# Mutations in an antibody Fv modelled against an SRPBCC family protein

The binder covered a loop, the helix that follows it and nearby strand and loop residues on an SRPBCC family protein from Actinomycetota. All structures and binding outcomes described here were computed; none was measured.

Target sequence: MPRRVHVRGATSAPPDAVHALLVDVSTWSVWGPWVSAVLESTDPSGGGGAGAVRRLESRAFGRTVVSREEVLEVLPGRGITYGLLSGLPLRDYRGVVTVEPDGRGGSTITWSSTFEPRVRGTGWFYRAVLQKFVTDLVPALGRAAAGSTMSA

Starting Fv: VH: QVQLQESGPGLVKPSETLSLTCTVSGGSISFYYDSWIRQPPGKGLEWIGYIFLTGLTYYNPSLKSRVTISVDTAKNQFSLNLNSVTAADTAVYYCARQEISSLFSGEPTPGFGVWGQGTPVTVSS VL: DIVMTQSPLSLPVTPGEPASMSCRSSQSLLLDEDNNDLDWYLQKPGQSPQLLIYLASNRFSGVSDRFSGSGSGTNFTLKISRVEAEDVGVYYCMQMLDDRPTFGPGTKVDIK

The two are predicted to dock like this:
Amino acid sequence: MPRRVHVRGATSAPPDAVHALLVDVSTWSVWGPWVSAVLESTDPSGGGGAGAVRRLESRAFGRTVVSREEVLEVLPGRGITYGLLSGLPLRDYRGVVTVEPDGRGGSTITWSSTFEPRVRGTGWFYRAVLQKFVTDLVPALGRAAAGSTMSA
Amino acid sequence: QVQLQESGPGLVKPSETLSLTCTVSGGSISFYYDSWIRQPPGKGLEWIGYIFLTGLTYYNPSLKSRVTISVDTAKNQFSLNLNSVTAADTAVYYCARQEISSLFSGEPTPGFGVWGQGTPVTVSS
Amino acid sequence: DIVMTQSPLSLPVTPGEPASMSCRSSQSLLLDEDNNDLDWYLQKPGQSPQLLIYLASNRFSGVSDRFSGSGSGTNFTLKISRVEAEDVGVYYCMQMLDDRPTFGPGTKVDIK
Repeated sequence: MPRRVHVRGATSAPPDAVHALLVDVSTWSVWGPWVSAVLESTDPSGGGGAGAVRRLESRAFGRTVVSREEVLEVLPGRGITYGLLSGLPLRDYRGVVTVEPDGRGGSTITWSSTFEPRVRGTGWFYRAVLQKFVTDLVPALGRAAAGSTMSA
Repeated sequence: QVQLQESGPGLVKPSETLSLTCTVSGGSISFYYDSWIRQPPGKGLEWIGYIFLTGLTYYNPSLKSRVTISVDTAKNQFSLNLNSVTAADTAVYYCARQEISSLFSGEPTPGFGVWGQGTPVTVSS
Repeated sequence: DIVMTQSPLSLPVTPGEPASMSCRSSQSLLLDEDNNDLDWYLQKPGQSPQLLIYLASNRFSGVSDRFSGSGSGTNFTLKISRVEAEDVGVYYCMQMLDDRPTFGPGTKVDIK
């Protein structure tokens, strides 16, 4: 049975501003907890869309964790979906970030994932850790997107 | 070689708290989940809960309201507290271990490869 | 919870002959393409359970090659190629696919 993380939050930033940060992985180490976030390989068009692979470095449990993620789908102004290639002992990981207009010029961000543990009996642990991690990501993304629209 | 040893009182009065300790000895440093598992007389095995060395716990939903598992890393011990016991809590209590080679990589592994000898607990007035 | 059932619940055996027992789960235990989340344990009289077979078919360290496990999905079998007196006890199957370990009711193996 897949484990699920699901977090929803609001921002005053318009959907396009949120989406721009999501697609540009280089911003992730600025607004997010990653110490490094780079495009490891590009999509077929040379960018960071579907097919691109991202390399993310973070600190967890006193260690540097390096994860690699593949962008599966990009919907302009709507969000991204992505898979996990390596970095955590998880299988069938699918992340979904959606960005929807809130009718007042801002956005609702929903960040979800599903996965199975590779190590028996550990799904509850990774769900708890990832739920906490994603719970902090959504407001960070929202604040960063709101700051971008001010400077644009 | 890792060894687990349960200890605690063998007799507990109804409505009181059952308290047991599992002492871990031997073996190399590694990551692991430790569990309490119990077996009522003449019956099968029931998993009570996990603890990971960081103190994170995960409990059987049927017991969750009454169970606390804790760790004392300085003493290399983890403990079970089961509140408000009844005769239904009479059982042999085991500690058991599942080793995990890493938090950040891994492969499917054996389940409970190491067990303590078990400690019988009777709930009686 | 994933419900585990076992048959037979009581299995009289004759030393030197083969023995076989079954475990069934209420849902598929496929962990990945190659692995099923199913262990077999033996509890000899007066002893703690001991792991025999893990991930349906792998013998645990120190376990005799007389024991073999097979099966996939919801149906699993433990076989003893030639029963010995020390094989007496209760055999439990167990899964932990959903992080909540559940054991079968056991198959009690006794000498006839």

Numbering is sequential along each chain and follows no antibody scheme. In the starting model, the heavy chain lay against target Trp124 and Phe125 in the helix, while the light chain formed salt bridges with target Arg120 and Arg3. Each variant was made from, and compared with, the best design so far, called the parent.

## 1. Heavy-chain Y58D and light-chain L31F

Heavy-chain Tyr58 packed against target Trp124, and light-chain Leu31 made a backbone hydrogen bond to target Arg91. The Y58D/L31F variant's predicted affinity decreased sharply, and the starting design was kept. No reliable pose emerged. Replacing a ring with a carboxylate beside the tryptophan may have been costly, although this variant alone could not separate the mutations.

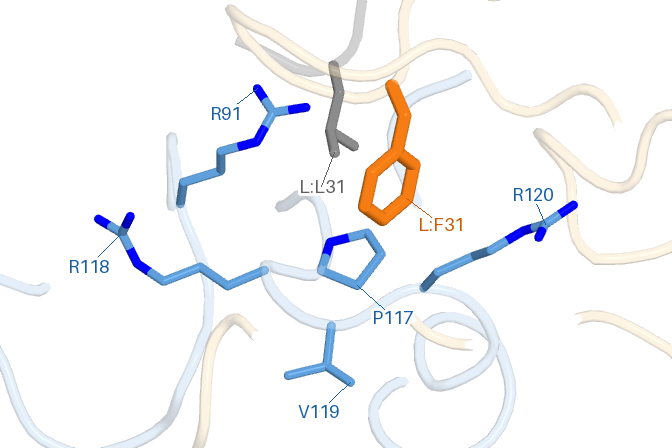
Light-chain L31F near target Arg91 and Pro117 to Arg120, with the old side chain gray, the new one orange and target residues blue. Only one of the repeated predictions is pictured each time, with dashes for its possible hydrogen bonds; a bond that most other predictions lack is treated as absent in the text.

## 2. Heavy-chain I100L and G106P

Heavy-chain Ile100 grazed target Thr122, and Gly106 lightly touched target Pro89, Arg118 and Val119. With I100L and G106P, modelled affinity held steady, and the parent was retained. Leu100 remained peripheral, while Pro106 packed against target Arg118 and heavy-chain Phe104 reached target Leu88. The added packing was apparently too modest to matter.

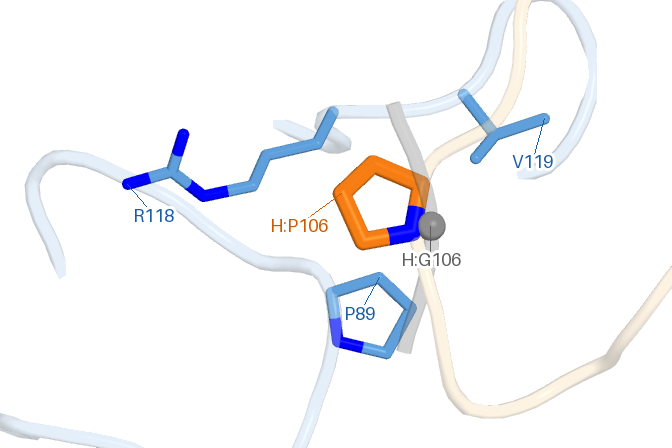
Heavy-chain G106P with target Pro89, Arg118 and Val119.

## 3. Heavy-chain Y58M and G106Q

Heavy-chain Tyr58 rested on target Trp124, while Gly106 only brushed the target. Relative to the parent, Y58M with G106Q was predicted to reduce affinity, and the pair was discarded. Met58 still met the tryptophan, and Gln106 hydrogen-bonded to target Arg118. A flexible methionine may have been a poor substitute for tyrosine, but either mutation could have been responsible.

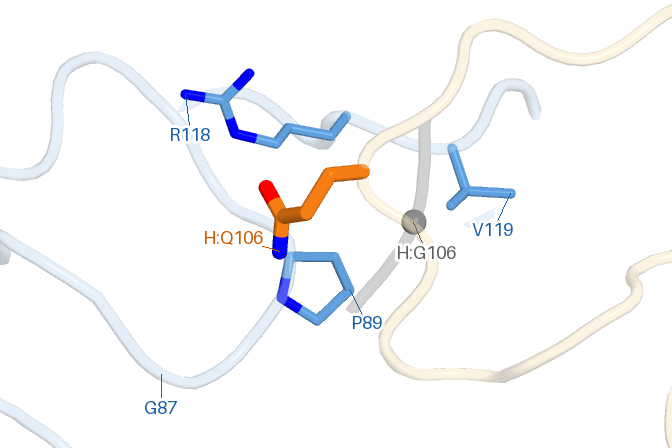
Heavy-chain G106Q with target Gly87, Pro89, Arg118 and Val119.

## 4. Heavy-chain G106P and light-chain L31F

Heavy-chain Gly106 made only glancing contacts, and light-chain Leu31 bonded to target Arg91 through the backbone. The G106P/L31F variant's computed affinity increased, and it became the parent.

Pro106 packed against target Arg118. Phe31 kept the backbone bond and lay against target Arg118 and Arg120, although heavy-chain Gln98 lost its bond to the Arg120 backbone. Aromatic rings pair well with arginine, which may explain why this combination outperformed variant 2. The result also pointed to Y58D as the likelier liability in variant 1.

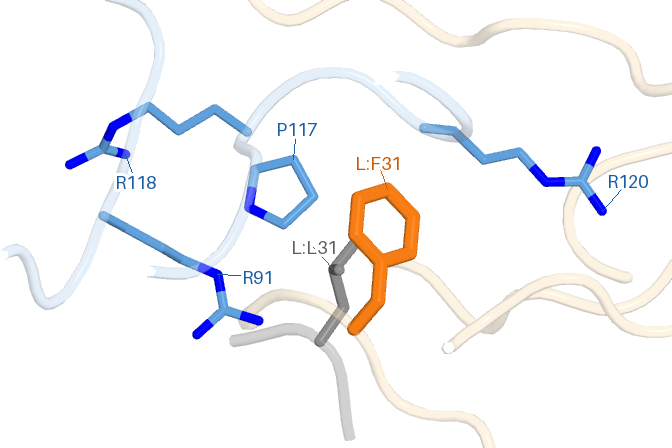
Light-chain L31F with target Arg91, Pro117, Arg118 and Arg120.

## 5. Heavy-chain Y58F and light-chain D32R

Heavy-chain Tyr58 contacted target Trp124, whereas light-chain Asp32 had no persistent partner. With Y58F and D32R, predicted affinity fell, and neither was kept. Phe58 preserved the packing, but Arg32 placed a positive charge near target Arg118. Repulsion was a plausible cause, though loss of the tyrosine hydroxyl could also have contributed.

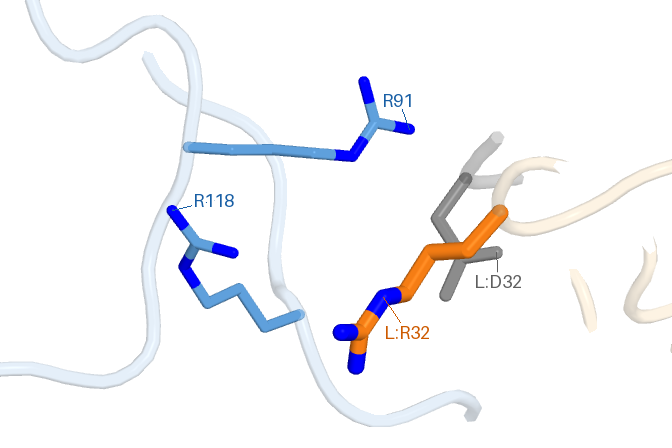
Light-chain D32R with target Arg91 and Arg118.

## 6. Heavy-chain Y50S and F104L

Heavy-chain Tyr50 packed against target Trp124, and Phe104 against target Phe61 and Arg63. Y50S with F104L was predicted to preserve affinity, leaving the parent in place. Ser50 hardly reached the tryptophan, Leu104 kept both partners, and heavy-chain Gln98 regained its bond to target Arg120. Neither ring appeared essential.

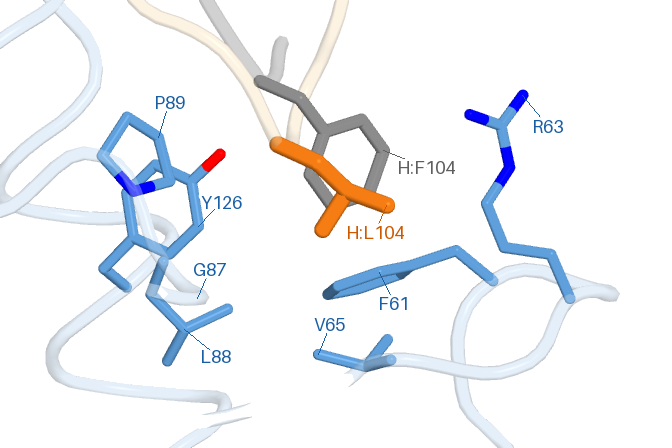
Heavy-chain F104L with target Phe61, Arg63, Val65, Leu88, Pro89 and Tyr126.

## 7. Heavy-chain Y50W and light-chain D37N

Heavy-chain Tyr50 lay against target Trp124, and light-chain Asp37 packed against target Arg120 and formed a salt bridge with it. The Y50W/D37N variant's modelled affinity was maintained, and the parent was unchanged. Trp50 still contacted the tryptophan, while Asn37 kept the packing and hydrogen-bonded to the arginine. An amide of aspartate's size seemed an adequate substitute.

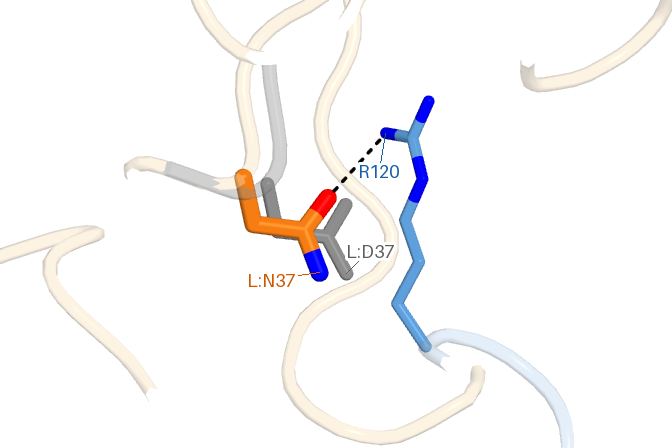
Light-chain D37N with target Arg120.

## 8. Heavy-chain T109R and light-chain D37T

Both original residues held target Arg120, heavy-chain Thr109 by a backbone hydrogen bond and light-chain Asp37 by a salt bridge. With T109R and D37T, computed affinity fell steeply, and the pair was dropped. The complex could not be modelled confidently. Adding a positive charge while removing a negative one probably made the site inhospitable to the target's arginine.

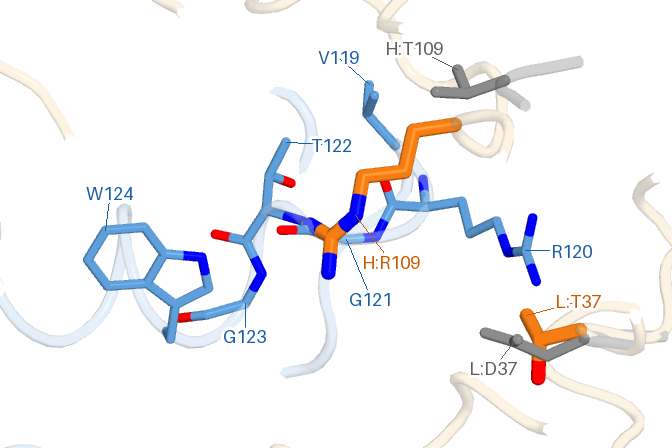
Heavy-chain T109R and light-chain D37T, laid onto the parent's pose, with target Val119 to Trp124.

## 9. Heavy-chain F52R and light-chain D37Q

Heavy-chain Phe52 packed against target Phe125, and light-chain Asp37 paired with target Arg120. F52R with D37Q was predicted to reduce affinity greatly, so the parent stood. No dependable binding mode was found. Arg52 would have brought charge to a hydrophobic patch, and glutamine may have been too long for a site that accepted asparagine.

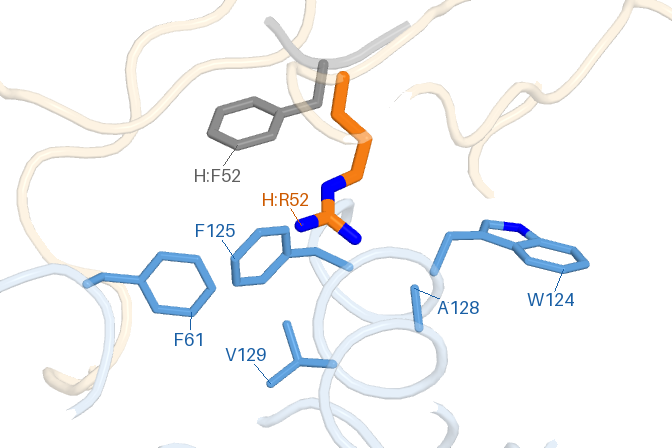
Heavy-chain F52R with target Phe61, Trp124, Phe125, Ala128 and Val129.

## 10. Heavy-chain L56W and light-chain D39Y

Heavy-chain Leu56 touched target Phe125, and light-chain Asp39 formed a salt bridge with target Arg120. The L56W/D39Y variant's predicted affinity decreased drastically, and it was set aside. Its placement on the target was uncertain. Either bulky ring could have crowded the interface, and Tyr39 also removed a charge partner of the arginine.

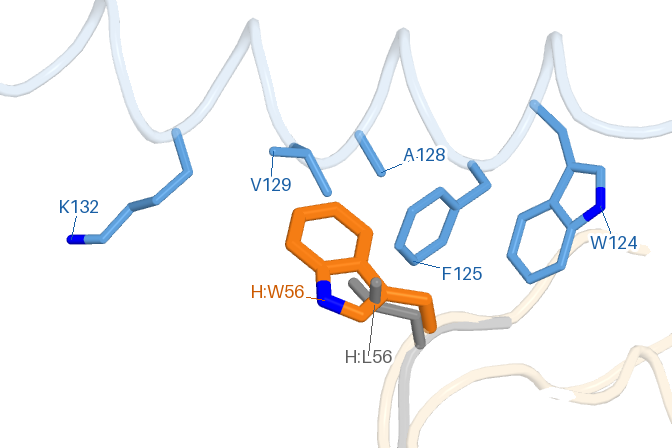
Heavy-chain L56W, laid onto the parent's pose, with target Trp124, Phe125, Ala128, Val129 and Lys132.

## 11. Heavy-chain L103R and light-chain L97I

Heavy-chain Leu103 packed against target Phe125 and Tyr126, with a backbone bond to the latter; light-chain Leu97 made a backbone bond to target Arg3. With L103R and L97I, modelled affinity fell, and the parent was kept. Ile97 retained its bond, but Arg103 lost the leucine's contacts and approached target Arg63. Exchanging hydrophobic packing for charge repulsion was the likelier cause.

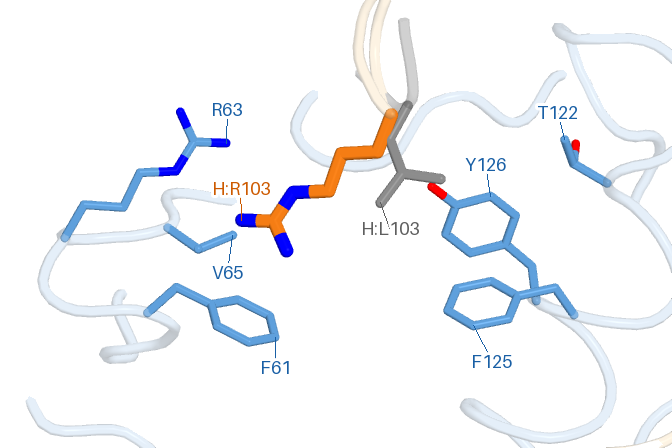
Heavy-chain L103R with target Phe61, Arg63, Val65, Thr122, Phe125 and Tyr126.

## 12. Heavy-chain Y33F and L56I

In the parent, heavy-chain Tyr33 contacted target Trp124, and Leu56 contacted target Phe125. Y33F with L56I was predicted to enhance affinity, and this variant became the parent. Both new side chains packed against both target rings, Phe33 also reached target Thr122, and heavy-chain Pro106 gained target Pro89. A closer nonpolar fit may have helped, but neither mutation could be credited alone.

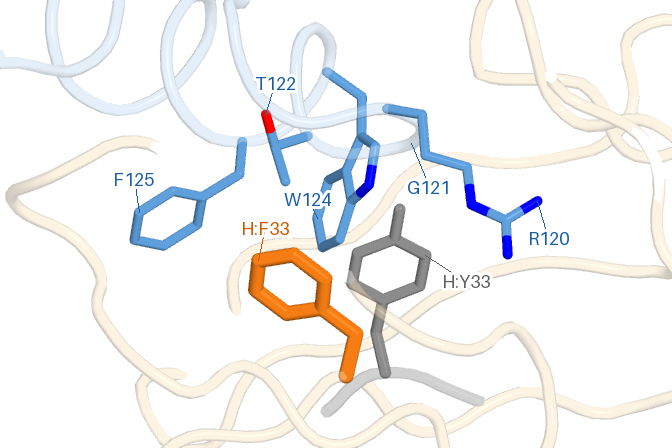
Heavy-chain Y33F with target Arg120, Gly121, Thr122, Trp124 and Phe125.

## 13. Heavy-chain F33S and S105D

Heavy-chain Phe33 packed against target Thr122, Trp124 and Phe125, while Ser105 skimmed target Pro89 and Val119. The F33S/S105D variant's computed affinity was maintained, and the parent remained. Ser33 and Asp105 scarcely touched the target, and packing on target Phe61, Val65 and Pro89 diminished. Heavy-chain Phe52 gained target Trp124 and Gln98 bonded to the target Arg120 backbone, perhaps compensating. The ring at position 33 thus seemed dispensable.

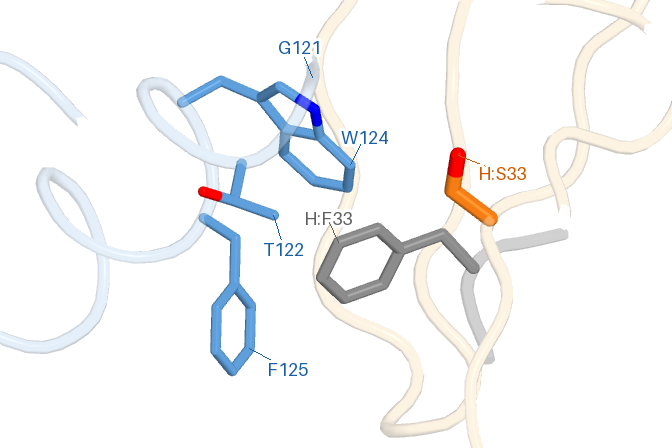
Heavy-chain F33S with target Gly121, Thr122, Trp124 and Phe125.

## 14. Light-chain F31L and D99L

Light-chain Phe31 lay along target Arg118, Val119 and Arg120. Asp99 formed a salt bridge with target Arg3 and hydrogen bonds to the backbone of target Gly123 and Trp124. With F31L and D99L, predicted affinity fell sharply, and both were rejected. No convincing pose was obtained. Because the starting design had accommodated Leu31, suspicion fell mainly on D99L: leucine can neither pair with arginine nor accept side-chain hydrogen bonds at the start of a helix.

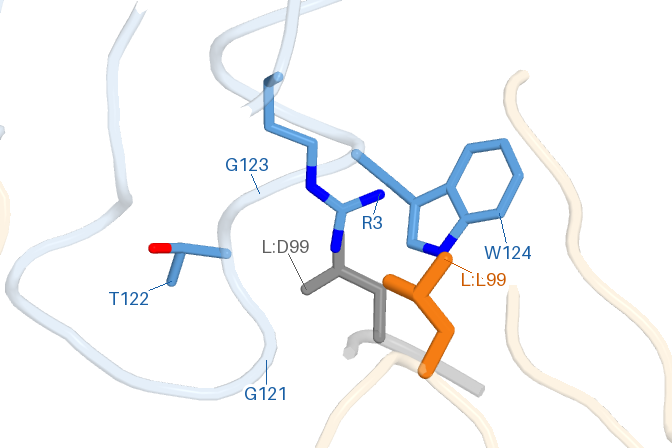
Light-chain D99L with target Arg3 and Gly121 to Trp124.

## 15. Heavy-chain Q98R and light-chain L30V

Heavy-chain Gln98 only grazed target Arg120, and light-chain Leu30 made no lasting contact. Q98R with L30V was predicted to enhance affinity, and both were carried forward. Arg98 hydrogen-bonded to the backbone of target Arg120 and Gly121, while Val30 stayed out of contact. These bonds probably outweighed the like charge of Arg120, perhaps because light-chain aspartates offset it, although an indirect effect of L30V was not excluded.

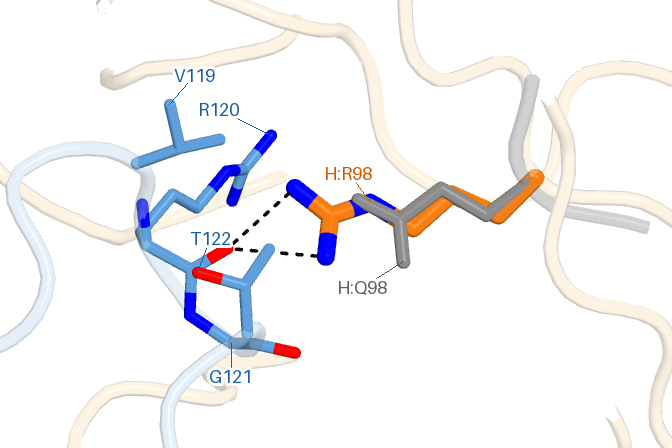
Heavy-chain Q98R with target Val119, Arg120, Gly121 and Thr122.

## The final design and the target's preferences

Variant 15 was the best overall, with a confidently modelled interface and a predicted affinity far above that of the start. It carried heavy-chain Y33F, L56I, Q98R and G106P, and light-chain L30V and L31F.

Final Fv: VH: QVQLQESGPGLVKPSETLSLTCTVSGGSISFYFDSWIRQPPGKGLEWIGYIFLTGITYYNPSLKSRVTISVDTAKNQFSLNLNSVTAADTAVYYCARREISSLFSPEPTPGFGVWGQGTPVTVSS VL: DIVMTQSPLSLPVTPGEPASMSCRSSQSLVFDEDNNDLDWYLQKPGQSPQLLIYLASNRFSGVSDRFSGSGSGTNFTLKISRVEAEDVGVYYCMQMLDDRPTFGPGTKVDIK

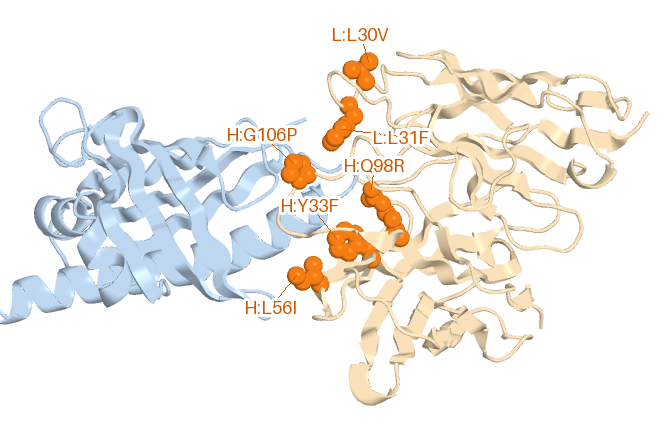
The final complex, with the target pale blue, the binder pale orange and side chains that differ from the start as orange spheres.

Mutations were tested in pairs, so preferences at single positions remained inferences. Around target Arg118 to Gly121, the predictions favored aspartate at light-chain 39, aspartate or asparagine at 37 and phenylalanine at 31, together with heavy-chain Pro106, Thr109 and the backbone-binding Arg98. Light-chain Asp99 appeared to anchor both target Arg3 and the start of the helix.

Against target Phe61, Trp124 and Phe125, the predictions favored heavy-chain Phe52, Tyr58 and medium-sized aliphatic residues at 56 and 103. Heavy-chain positions 33, 50 and 104 were more forgiving. They disfavored charged residues on this hydrophobic patch, large rings at heavy-chain 56 or light-chain 39, loss of the light-chain 99 carboxylate, and arginines placed near the target's own without compensating hydrogen bonds.